A minibinder against a thioredoxin domain-containing protein from Pichia

The starting design is a 65-residue minibinder that lays two helices against a thioredoxin domain-containing protein from Pichia. All structures and binding effects described here are computed, not measured.

Target: MAEVSVGSTIPDIPVYYLPPTVGDVCVYAPSKININELEHPTVVVVVPGAFTPTCSEKHVPGFLTTSAIGHLKDAGVKNLLILSTDSPFITRAWGENLSSGKKEILKELQDGYIKFVSDASAELLTKLGLVGEPNDLFAKYGLRGLRSALIIDSSGKVKYVGVEKVKGAVSDSGIEAVLDALKK

Starting design: GIDEAALSPVSRAFYREVLAILDYNQQLKDDPATKAFNQRIARIILRDFRRARRAAGDPSDDDDQ

Predicted complex (target, then binder):
Amino acid sequence: MAEVSVGSTIPDIPVYYLPPTVGDVCVYAPSKININELEHPTVVVVVPGAFTPTCSEKHVPGFLTTSAIGHLKDAGVKNLLILSTDSPFITRAWGENLSSGKKEILKELQDGYIKFVSDASAELLTKLGLVGEPNDLFAKYGLRGLRSALIIDSSGKVKYVGVEKVKGAVSDSGIEAVLDALKK
Amino acid sequence: GIDEAALSPVSRAFYREVLAILDYNQQLKDDPATKAFNQRIARIILRDFRRARRAAGDPSDDDDQ
């Protein structure tokens, strides 16, 4: 069974992206992103579901502060991705909602530094071994990602894998753990 | 209130995805705050989706008001 580890490369399996609405412009067709083709380092934050309370109140907001973004950029991080198995319409709406009222963060989302991306087929997350157990209640509506964070270093190799072991906990996948891992 | 049979296949799939999110949130924490959260996100998600569908020239979904 494939499982992501330090030293791995991310499989060539695309995620899907709808850019945020800017003014009256609303893109309707998702584009493909191959994570390996992005500039690195890249931080990937995997969540079980968009618009769920833990993801929306604890996990992802920790990354969506001017301080967190500043520290990520200072560490050389070129891209911050928030990844779930929700469709691109859901992930876009979620990113806009979480960034609302935070002018500097909304700018980073609109500029594409922060991207909320979709693995709706769960193909990428399954290949990485980052999908939840079938008996999870949320899984009855499709496969869901395990709460986690990855760092892809400047060479395109996985430098850090932090998978949460306690349901609802934000520790190894949180901003503090990611920033600590970036310093090593 | 939405008649699922009247939705296009794409809109029906999306509507069911929204319901799954709301159901999960209520199962995780069944309290008034979660119900209020669910009402807010439902409005946000559905308006964004309807806006995107109109931009794509799919007027059949305008009836999903």

The binder's Phe14, Ile21, Ile41, Ile45 and Phe49 cover a hydrophobic patch formed by the target's Phe51, Phe89 and Ile90. Its Glu17, Asp23 and Asn25 hydrogen-bond to the target's Ser87, Tyr141 and Phe51 backbone, respectively. Each mutant is made from the running best and compared with it.

1. With I21A and I45Y, the design is predicted to bind much worse. Both isoleucines rest on the target's Phe51 and Ile90, and the mutant cannot be placed reliably. Alanine may leave a cavity and tyrosine may crowd the patch, but their effects cannot be separated.

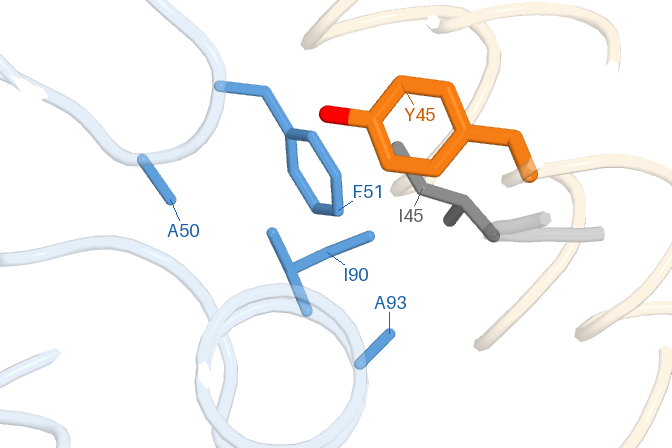
I45Y beside target Ala50, Phe51, Ile90 and Ala93, with the old side chain gray, the new one orange and the target's residues blue. In every panel, a dashed line is a polar contact in that particular model; the text follows the consensus of the predictions, so the two can differ.

2. F14L and I21M weaken the modelled interaction. The original side chains span the target's Phe51, Phe89 and Ile90, whereas the mutant's position is uncertain. Both replacements are hydrophobic, which suggests that shape matters as well.

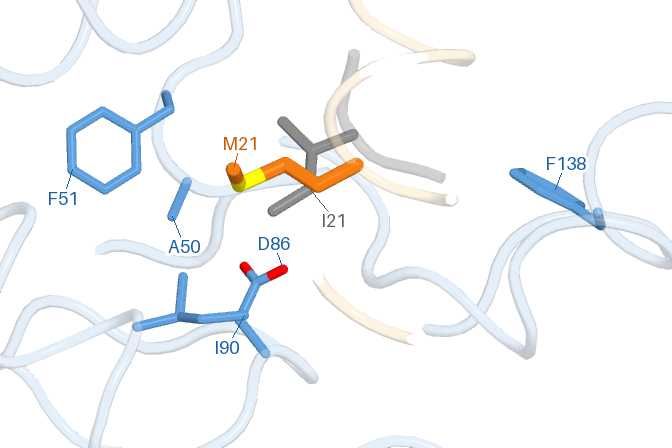
I21M with target Ala50, Phe51, Asp86, Ile90 and Phe138.

3. V18A leaves predicted affinity about the same. The binder's Val18 only grazes the target's Ile90, and alanine makes no lasting contact, so little appears to be lost. The starting design remains the running best.

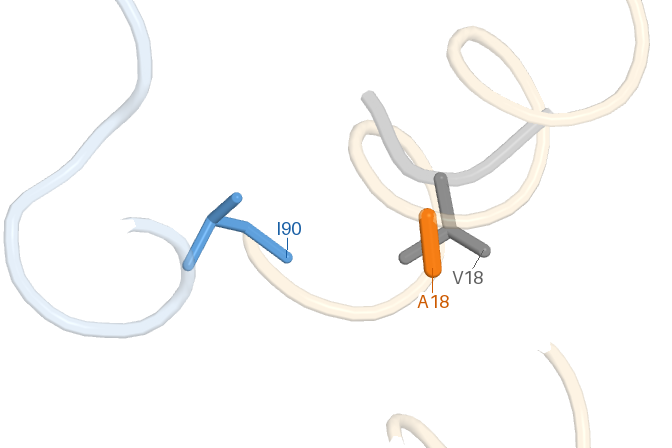
V18A next to target Ile90.

4. Q27W is roughly neutral in silico and is not kept. Tryptophan lies against the target's Leu137 as glutamine does, while binder Ile21 loses contact with target Phe51. The larger side chain finds no new partner.

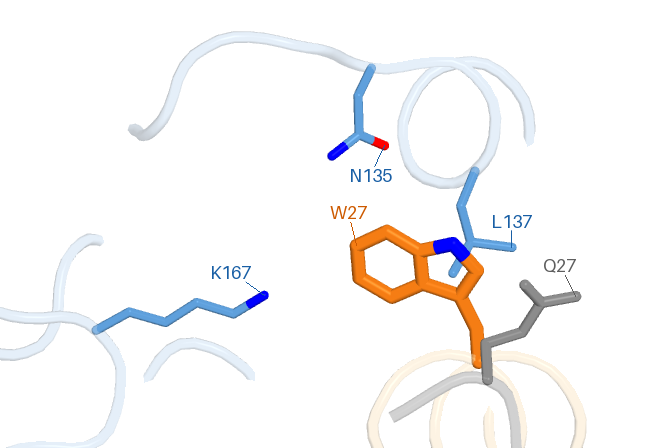
Q27W with target Asn135, Leu137 and Lys167.

5. N25S and I41V are predicted to impair binding severely. Binder Asn25 hydrogen-bonds to the backbone of target Phe51, and binder Ile41 packs against that same residue. The shorter side chains may fall short of it, although the mutant's placement is too uncertain to tell.

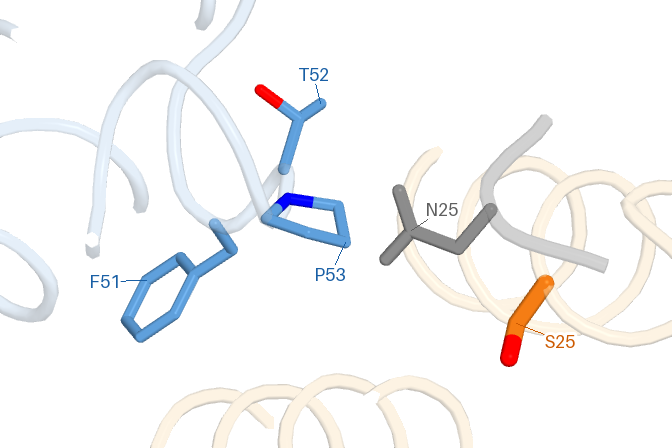
N25S with target Phe51, Thr52 and Pro53, the mutant laid onto the earlier design's pose.

6. With F14M and D48A, predicted affinity increases, giving a new running best. Methionine keeps contact with target Phe89 but not Ile90. Alanine gives up a salt bridge to target Arg92, yet removes a negative charge near target Glu96, and that relief may outweigh the loss. Neighboring contacts also shift, so neither replacement can take sole credit.

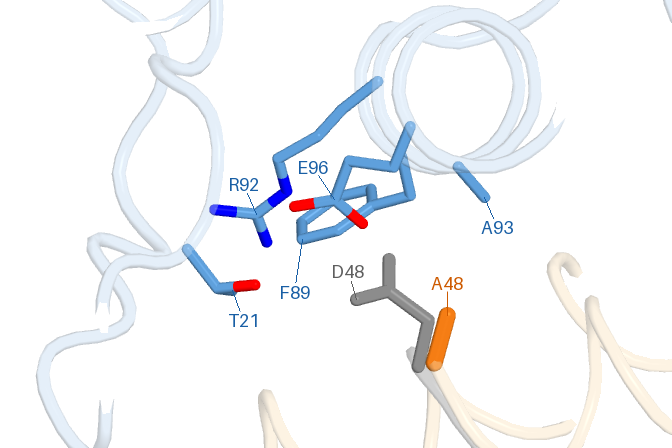
D48A with target Thr21, Phe89, Arg92, Ala93 and Glu96.

7. The mutant carrying E17W, A20F and D23K underperforms badly in silico. No dependable arrangement of the complex emerges. Tryptophan cannot reproduce binder Glu17's hydrogen bonds to target Ser87, and phenylalanine adds bulk near target Tyr141. Lysine puts a positive charge where binder Asp23 pairs with target Lys140. Any of these could contribute.

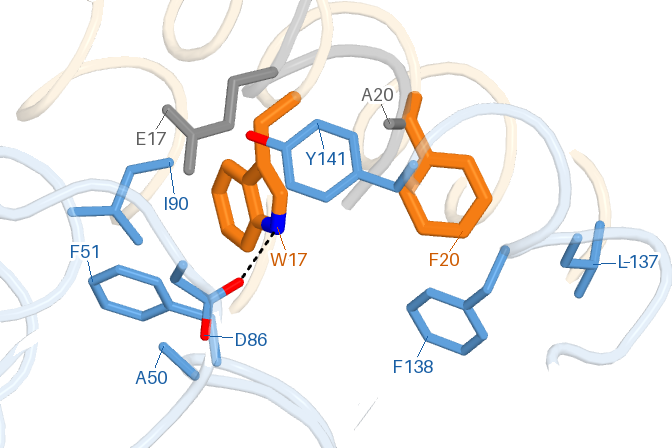
E17W and A20F with target Ala50, Phe51, Asp86, Ile90, Leu137, Phe138 and Tyr141.

8. M14F and I44V together leave the modelled interaction essentially unchanged, and the pair is set aside. Phenylalanine regains target Ile90, but binder Phe49 loses it. Valine touches target Phe51 and Asn97 just as isoleucine does.

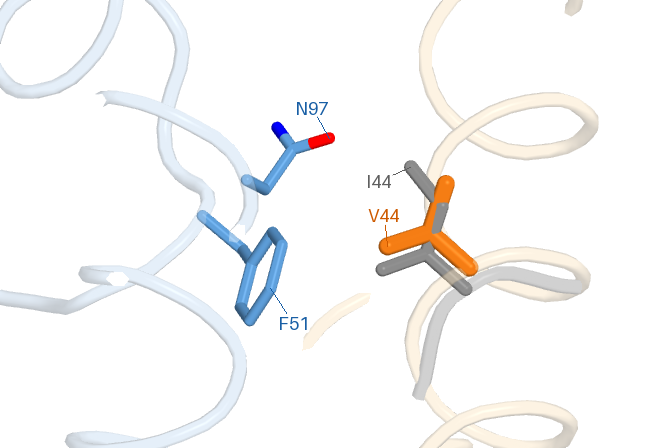
I44V beside target Phe51 and Asn97.

9. S11F and I45L are predicted to improve binding, and both are carried forward. Phenylalanine brushes the target's Tyr28, where serine has no steady partner. Leucine holds on to target Phe51 but loses Ile90. These contacts do not readily explain the gain.

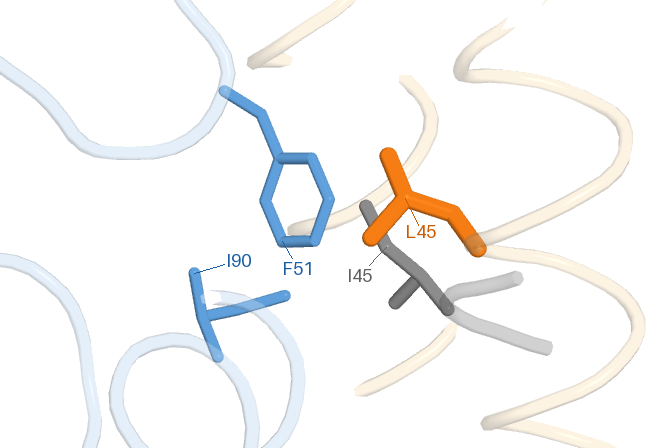
I45L beside target Phe51 and Ile90.

10. M14F, now made alone, strengthens the modelled interaction and joins the running best. The ring reaches both Phe89 and Ile90 of the target, whereas methionine reaches only Phe89, and binder Val10 also settles onto Phe89. A broad, rigid side chain seems to suit this surface, though mutant 8 suggests that the benefit depends on its neighbors.

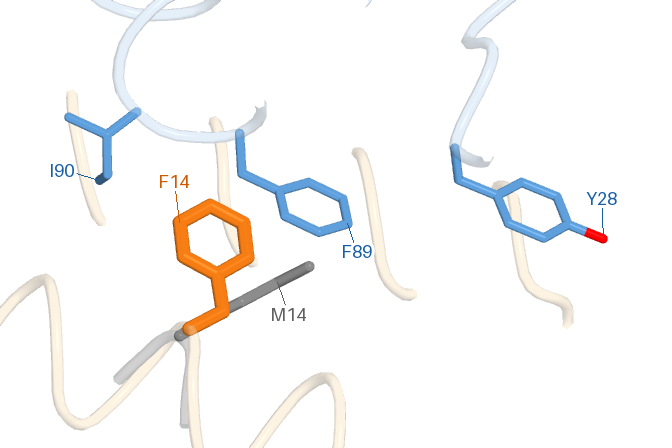
M14F with target Tyr28, Phe89 and Ile90.

11. With D23W and I41W, predicted affinity decreases sharply. Binder position 23 loses its hydrogen bond to target Tyr141 and only skims Leu137. The binder's new Trp41 spreads over target Phe51, Thr52 and Ser56, all of which binder Phe37 loses. The indole thus appears to displace a neighbor from an already occupied site.

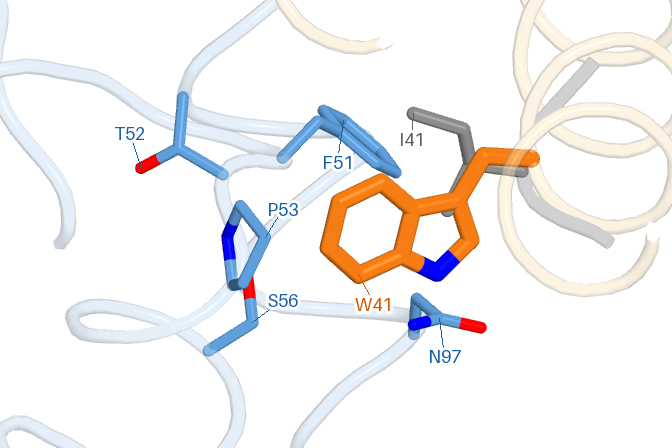
I41W with target Phe51, Thr52, Pro53, Ser56 and Asn97.

12. E17A alone is predicted to bind far worse. Glutamate hydrogen-bonds to both the side chain and the backbone of target Ser87 and lies against Ile90, while alanine retains just a glancing contact with Ile90. Those interactions apparently outweigh any repulsion from the target's nearby Asp86.

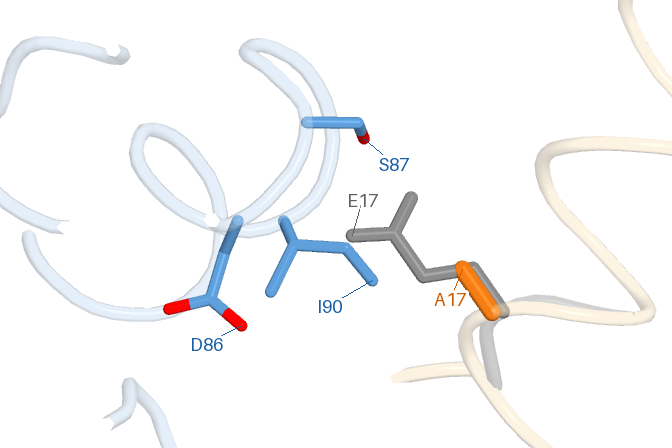
E17A with target Asp86, Ser87 and Ile90.

13. The mutant with Q27E and I44V outperforms the running best in silico and succeeds it. Glutamate preserves glutamine's packing on target Leu137 and Tyr141, adding a salt bridge to Lys140 and a hydrogen bond to Tyr141. Valine keeps the same partners as isoleucine. The new charge pair is the likelier cause, although it is not tested alone.

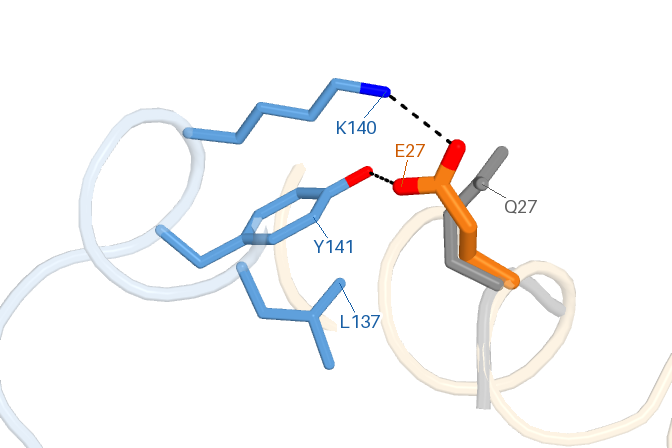
Q27E with target Leu137, Lys140 and Tyr141.

14. A6K, V18I and R43P are together predicted to bind better, and all are retained. Binder positions 6, in a loop, and 43, in the second helix, make no persistent target contact before or after. Isoleucine grazes target Ile90 as valine does. The contacts leave this result unexplained, especially since proline usually disrupts helices.

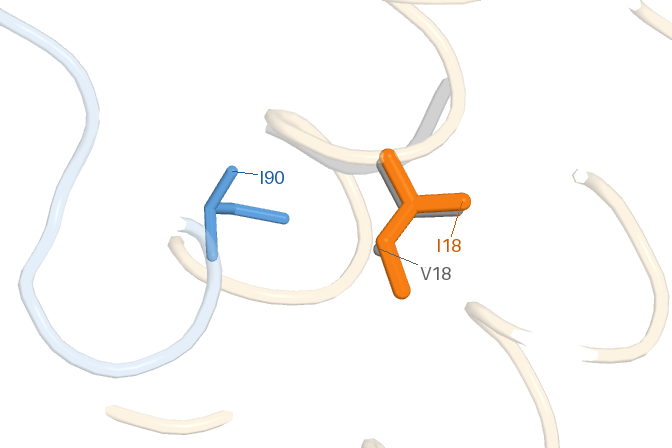
V18I next to target Ile90.

15. With A20L, D23A and I41F, the modelled interaction gets weaker, and the running best stands. Binder positions 20 and 23 still touch target Tyr141, and phenylalanine adds target Asn97 to the existing contact with Phe51. No partner is lost at these positions, so the cause is unclear; crowding or removal of the acidic group may contribute.

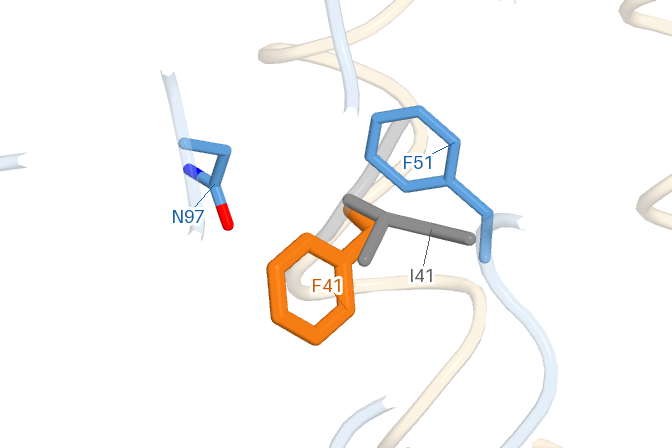
I41F beside target Phe51 and Asn97.

The best design overall is mutant 14, which carries A6K, S11F, V18I, Q27E, R43P, I44V, I45L and D48A, with Phe14 restored. It is predicted to bind far better than the starting design, and its interface is modelled with confidence.

Final design: GIDEAKLSPVFRAFYREILAILDYNQELKDDPATKAFNQRIAPVLLRAFRRARRAAGDPSDDDDQ

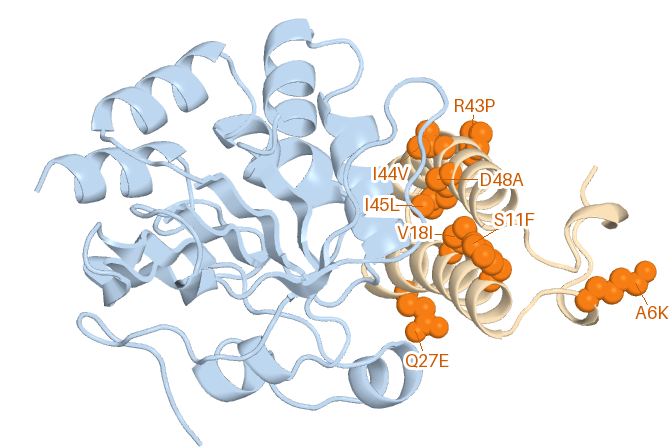
The final complex, with the target pale blue, the binder pale orange and side chains that differ from the start as orange spheres.

The predictions favor a binder that covers the target's hydrophobic patch closely. Phenylalanine at binder position 14 spans target Phe89 and Ile90, flanked by Val10 and Phe11 on Phe89 and Ile21 on Ile90. Target Phe51 is met by the binder's aliphatic Ile41, Val44 and Leu45 and its aromatic Phe37.

Among polar contacts, the clearest preference is for binder Glu17, hydrogen-bonded to target Ser87. The favored design also keeps Asn25 bonded to the backbone of target Phe51, places Glu27 against target Lys140 and Tyr141, and leaves position 48 uncharged near target Glu96.

The predictions argue most directly against shortening binder Glu17. They also discourage aromatic bulk at binder positions 41 and 45, smaller side chains at 21, 25 and 41, and loss of Asp23, although each of these warnings rests on mutants with several replacements.